Engineer: The target is a DUF4116 domain-containing protein from Chlamydiia: MVLAAVQQNGLALQYAGEDFKNDKEVVLAAVQQQGCSLQYASQALRNDRKVVMAAAKQNGMALRYASEQLQKDKEFLKLCNK

The starting nanobody, numbered sequentially along its chain, is: QVQLQESGGGLVQPGGSLRLSCAASGSISSMNSMGWYRQAPGKQREQVATILLYDFTVYADSVKGRFTISRDNAKNTVYLQMNSLKPEDTAVYYCNAFKRISGGGHYESWGQGTQVTVSS

Analyst: All structures and outcomes here are computed predictions, so real binding may differ.

Engineer: What happens with histidine in place of the binder's Leu53, leucine in place of Phe56 and serine in place of Thr57?

Analyst: On the target, Leu53 contacts Glu68, Phe56 covers Leu77, Lys78 and Asn81, and Thr57 grazes Asn81. The mutant is predicted to bind more weakly. It has no reliable placement, so contacts cannot explain why.

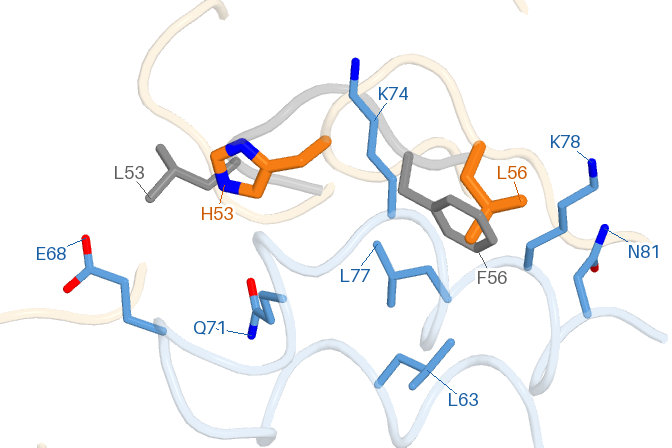
Leu56 and His53 near target Glu68, Leu77 and Asn81, with old side chains gray, new ones orange and target residues blue. In every panel, a dashed line is a polar contact in that particular model; the text counts only contacts that most of the models share.

Engineer: And valine in place of Glu108?

Analyst: Glu108 forms a salt bridge with target Arg64. Predicted binding is about the same. Valine makes no lasting contact, so that bridge seems dispensable. The parent stays.

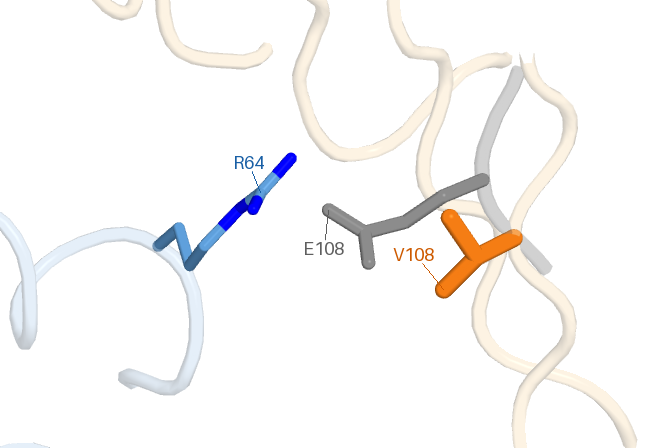
Valine in place of Glu108, with target Arg64.

Engineer: What about aspartate in place of Leu52?

Analyst: Leu52 rests against target Leu63 and Arg64. This mutant is predicted to bind far more weakly. No dependable arrangement emerges, probably because burying a charge in this largely nonpolar contact is costly.

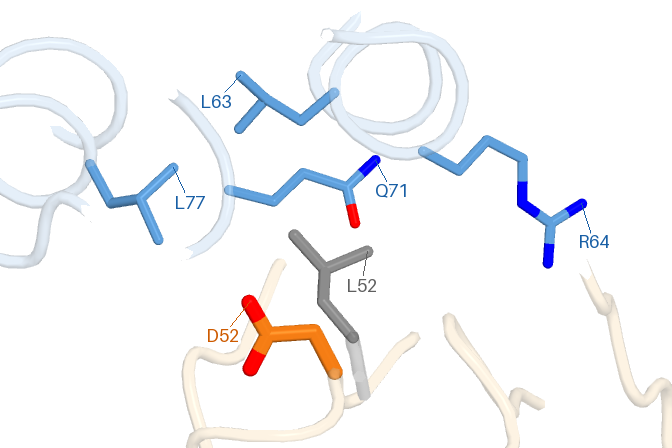
Aspartate in place of Leu52, near target Leu63 and Arg64.

Engineer: Arginine in place of Tyr54, tryptophan in place of Phe56 and arginine in place of Asn96?

Analyst: Tyr54 hydrogen-bonds to target Glu68 and Lys74, Phe56 covers the Leu77 patch, and Asn96 hydrogen-bonds to target Arg64. Much weaker binding is predicted, with no trustworthy placement. Added positive charge may be unwelcome near the target's Arg64 and lysines.

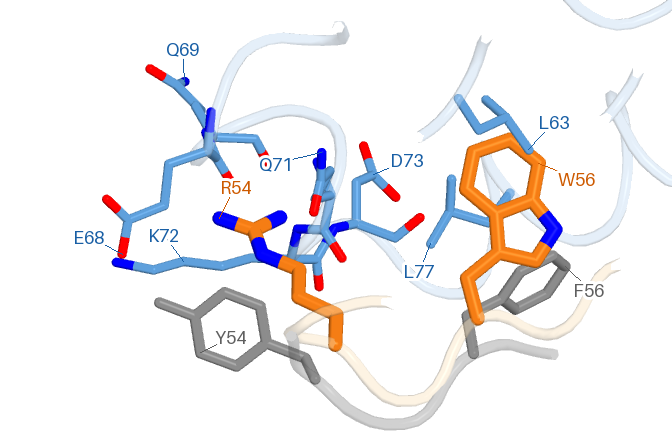
Trp56 and Arg54 overlaid on the parent's pose, near target Glu68, Lys72 and Leu77.

Engineer: How about glutamine in place of Asn32, lysine in place of Arg100 and asparagine in place of His106?

Analyst: Arg100 hydrogen-bonds to the target backbone at Arg64 and Ala66, while Asn32 and His106 brush target Gln71 and Gln39. Predicted binding hardly changes, and the parent stays. Lys100 bonds to the backbone of target Gln39 instead, which may compensate despite the like charge of nearby Arg46.

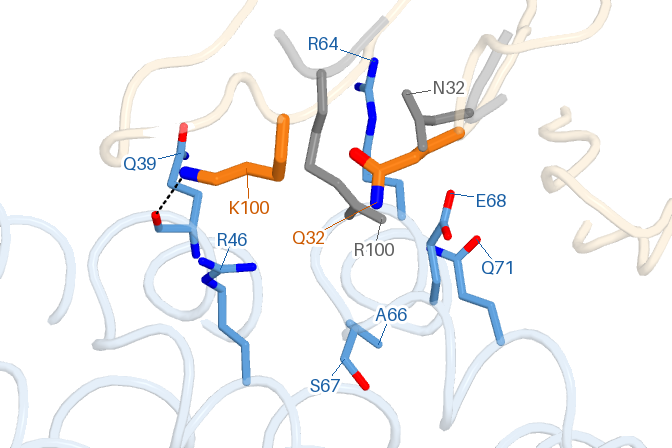
Lys100 and Gln32, with target Gln39, Arg46, Arg64 and Gln71.

Engineer: Phenylalanine in place of Tyr54, tyrosine in place of Phe56 and alanine in place of Phe98?

Analyst: Tyr54 bonds to target Glu68, Phe56 meets target Leu77, and Phe98 lies against target Arg64 and Tyr65. The mutant is predicted to bind far more weakly and cannot be placed reliably. Losing a hydroxyl and a packing ring could both contribute.

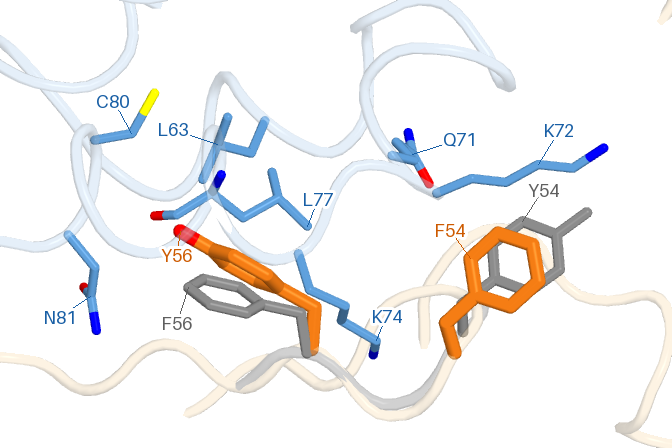
Phe54 and Tyr56 overlaid on the parent's pose, near target Lys72, Leu77 and Asn81.

Engineer: What of threonine in place of Ser33, glutamine in place of Leu52 and glutamate in place of Phe56?

Analyst: Ser33 hydrogen-bonds to target Arg64, and the other two cover target Leu63 and Leu77. Predicted binding falls sharply, leaving the pose uncertain. Polar side chains probably suit those leucines poorly.

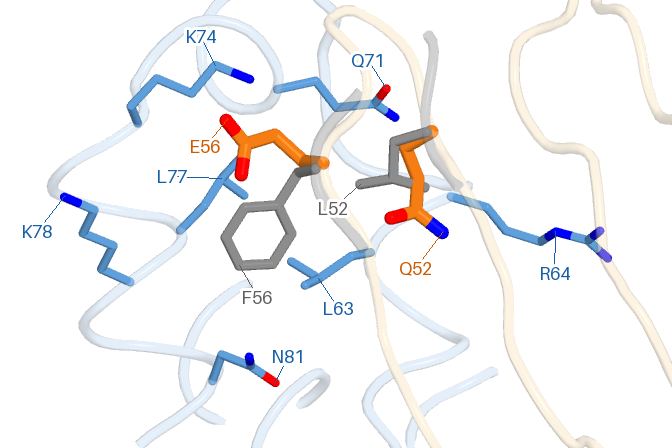
Glu56 and Gln52 overlaid on the parent's pose, near target Leu63 and Leu77.

Engineer: And glycine in place of Met31?

Analyst: Met31, in CDR1, has no stable target contact. The mutant is predicted to bind more tightly and becomes the parent. Glycine makes none either, but Ser33 and Leu53 gain backbone hydrogen bonds to target Arg64 and Gln71, and Leu52 reaches target Leu77. Glycine's flexibility may let the loops settle closer.

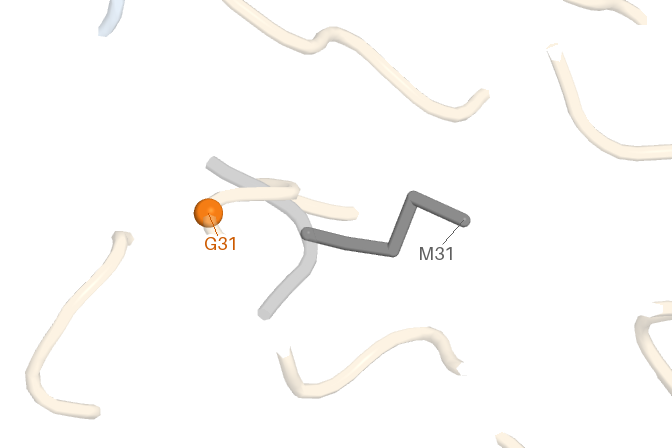
Glycine in place of Met31, with no target residue close enough to draw.

Engineer: Glutamate in place of Ser33, asparagine in place of Leu53 and glutamine in place of Phe98?

Analyst: Ser33 and Phe98 engage target Arg64, while Leu53 now sits on target Gln71. This mutant is predicted to bind much more weakly. Without a credible pose, the cause is unclear.

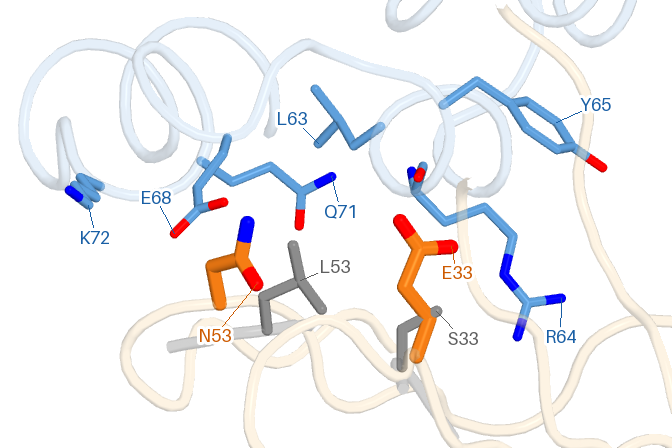
Asn53 and Glu33 overlaid on the parent's pose, near target Arg64, Glu68 and Gln71.

Engineer: What about glutamate in place of Ser33 and glutamine in place of Phe98, now with arginine in place of Ile101?

Analyst: Ser33 and Phe98 hold target Arg64, and Ile101 has no persistent contact. Predicted binding is essentially unchanged, so the parent stays. In a shifted pose, Glu33 forms a salt bridge with Arg64 and Gln98 hydrogen-bonds to it. That suggests Asn53 hurt the previous mutant, although Arg101 also differs.

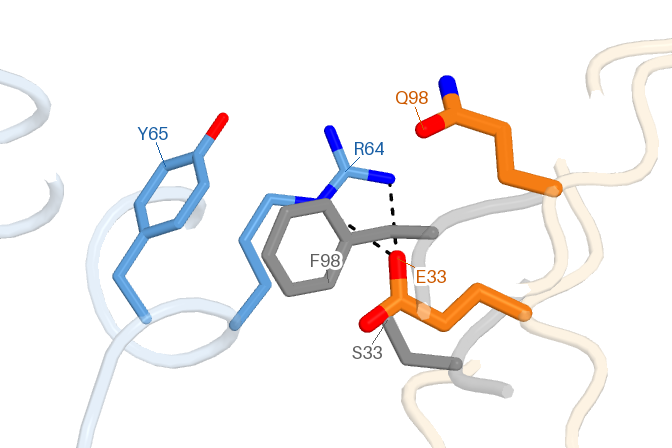
Glu33 and Gln98, with target Arg64 and Tyr65.

Engineer: And glutamate in place of Ser33 alone?

Analyst: Ser33 bonds to target Arg64 through both side chain and backbone. The mutant is predicted to bind more weakly. Glu33 pairs with Arg64 and bonds to target Gln71, while Leu53 loses its packing on Gln71. The salt bridge may not repay what is displaced.

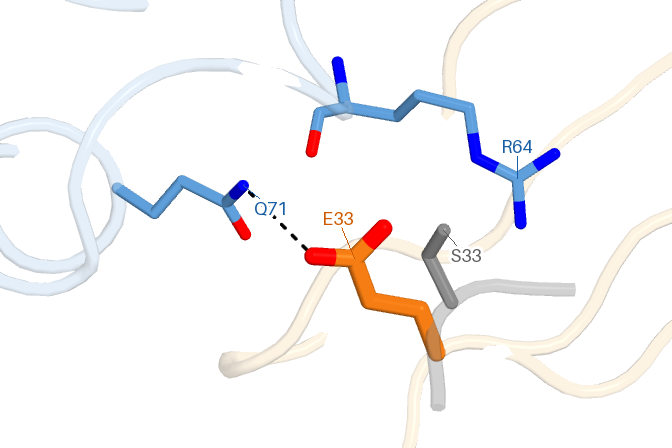
Glutamate in place of Ser33, with target Arg64 and Gln71.

Engineer: Leucine in place of Phe56, tyrosine in place of Phe98 and glycine in place of Arg100?

Analyst: On the target, Phe56 spans Leu77, Lys78 and Asn81, Phe98 meets Arg64 and Tyr65, and Arg100 now lies against Arg46. Weaker binding is predicted. The pose moves, Leu56 keeps only Leu77, Tyr98 trades Arg64 for target Gln39, and Gly100 scarcely reaches Arg46. Reduced packing is a plausible cause.

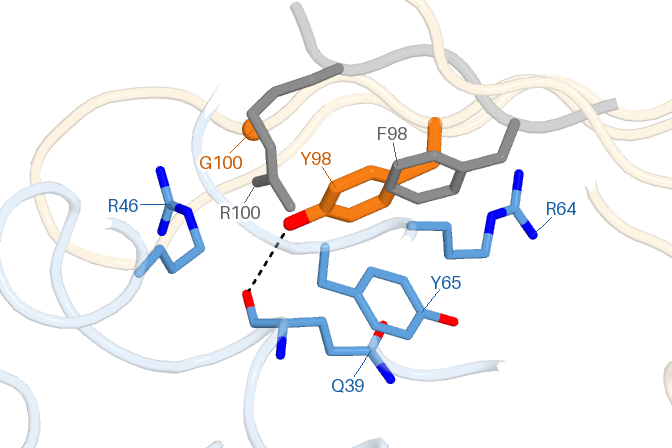
Tyr98 and Gly100, with target Gln39, Arg46, Arg64 and Tyr65.

Engineer: How about glutamate in place of Ser33, histidine in place of Lys99 and aspartate in place of Ser102?

Analyst: Only Ser33 consistently touches the target, at Arg64. The mutant is predicted to bind more tightly and becomes the parent. The pose shifts, with Glu33 bridging to Arg64, Arg100 bonding to that residue's backbone, and Phe56 and Val58 reaching target Leu63 and Met61. Since Glu33 alone hurt, the CDR3 mutations apparently help indirectly, perhaps through loop shape or reduced positive charge.

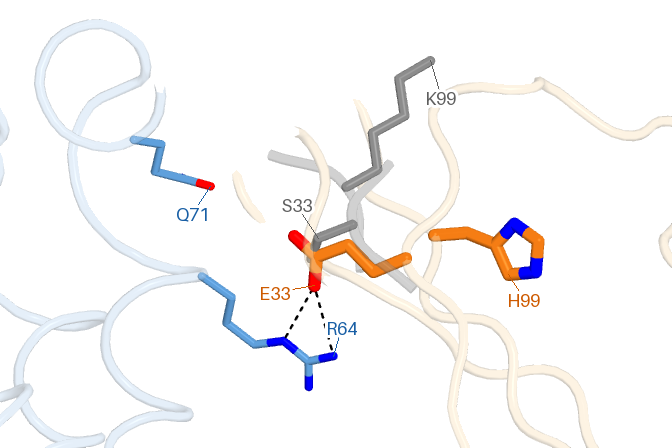
Glu33 and His99, with target Arg64 and Gln71.

Engineer: Aspartate in place of Glu33, arginine in place of Leu53 and tyrosine in place of Phe56?

Analyst: On the target, Glu33 pairs with Arg64, Leu53 skims Gln71, and Phe56 covers Leu63, Leu77 and Asn81. Tighter binding is predicted, making this the parent. Asp33 keeps the salt bridge, Arg53 lies against target Glu68 and bonds to Gln71, and Tyr56 adds a hydrogen bond to Asn81. Adding polar bonds while preserving packing probably helps, though no mutation is isolated.

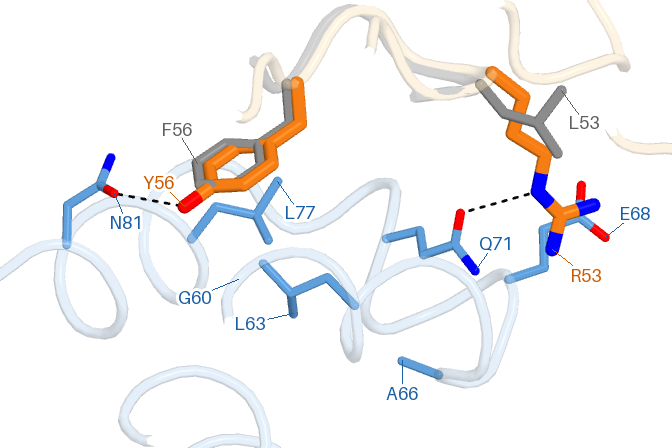
Tyr56 and Arg53, with target Leu63, Glu68, Gln71, Leu77 and Asn81.

Engineer: And lysine in place of Arg100?

Analyst: Arg100 hydrogen-bonds to the backbone of target Arg64. The mutant is predicted to bind more weakly. Lysine only grazes that spot, and Arg53 swaps its bond to target Gln71 for a salt bridge with Glu68. Arginine's reach, beyond its charge, seems to matter in this parent.

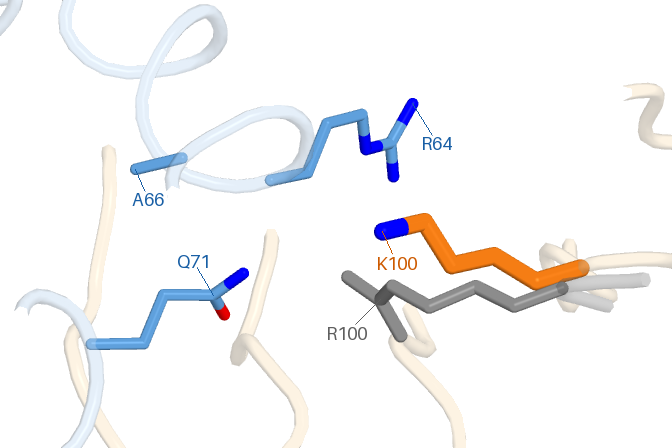
Lysine in place of Arg100, with target Arg64, Ala66 and Gln71.

Engineer: What about glutamine in place of Leu52, lysine in place of Arg53 and tryptophan in place of Tyr54?

Analyst: On the target, Leu52 contacts Leu63 and Arg64, Arg53 bonds to Gln71, and Tyr54 bonds to Glu68 and Lys74. Predicted binding is far weaker. Lys53 pairs with Glu68, but Gln52 loses Leu63 and all those hydrogen bonds disappear, which likely outweighs the new bridge.

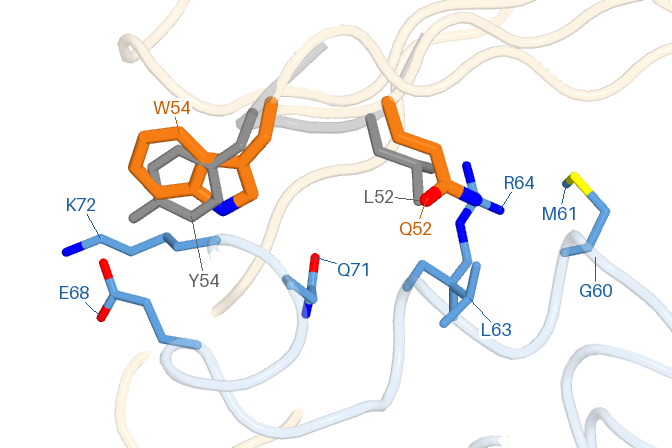
Trp54 and Gln52, with target Leu63, Arg64, Glu68 and Lys72.

Engineer: Tryptophan in place of Thr50, tyrosine in place of Leu52 and tryptophan in place of Phe98?

Analyst: Thr50 touches target Met61, while Leu52 and Phe98 both lean on target Arg64. This mutant is predicted to bind far more weakly. The larger rings keep those partners, but Asp33 loses its salt bridge to Arg64 and Val58 leaves target Gly60, suggesting crowding.

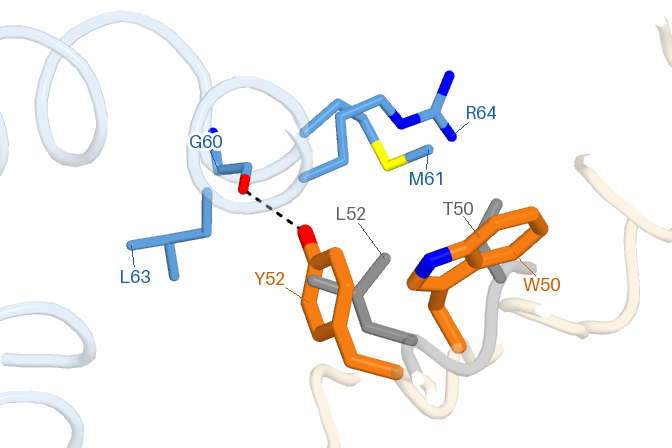
Tyr52 and Trp50, with target Gly60, Met61, Leu63 and Arg64.

Engineer: How about tyrosine in place of Phe98, serine in place of Arg100 and histidine in place of Gly104?

Analyst: On the target, Phe98 meets Arg64 and Tyr65, Arg100 bonds to the Arg64 backbone, and Gly104 brushes Arg46. The prediction is weaker binding. Tyr98 loses Tyr65, neither Ser100 nor His104 holds a contact, and Arg53 loses its bond to target Gln71. These losses probably add up.

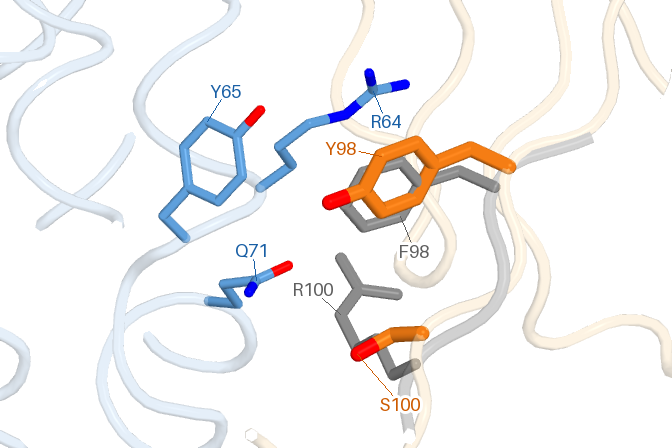
Tyr98 and Ser100, with target Arg64, Tyr65 and Gln71.

Engineer: Which design comes out best?

Analyst: The one carrying Gly31, Asp33, Arg53, Tyr56, His99 and Asp102, predicted to bind far more tightly than the start: QVQLQESGGGLVQPGGSLRLSCAASGSISSGNDMGWYRQAPGKQREQVATILRYDYTVYADSVKGRFTISRDNAKNTVYLQMNSLKPEDTAVYYCNAFHRIDGGGHYESWGQGTQVTVSS

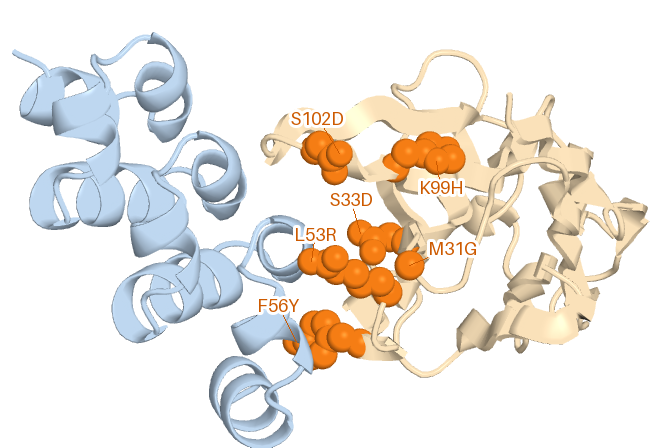
The final complex, with the target pale blue, the binder pale orange and side chains that differ from the start as orange spheres.

Engineer: What does this target want from a binder?

Analyst: The predictions favor surrounding the target's helical Arg64 with an acid at binder position 33, leucine at 52, phenylalanine at 98 and arginine at 100. The acid depends on context, paying off only alongside His99 and Asp102, and glycine at 31 seems to help indirectly.

In CDR2, they favor Arg53 and Tyr54 for target Glu68 and Gln71, an aromatic ring at 56 over target Leu63, Leu77 and Asn81, and compact Thr50 and Val58 against target Met61. They disfavor aspartate or glutamine at 52, several larger rings together around Met61 and Arg64, and salt bridges gained at the expense of existing packing and hydrogen bonds.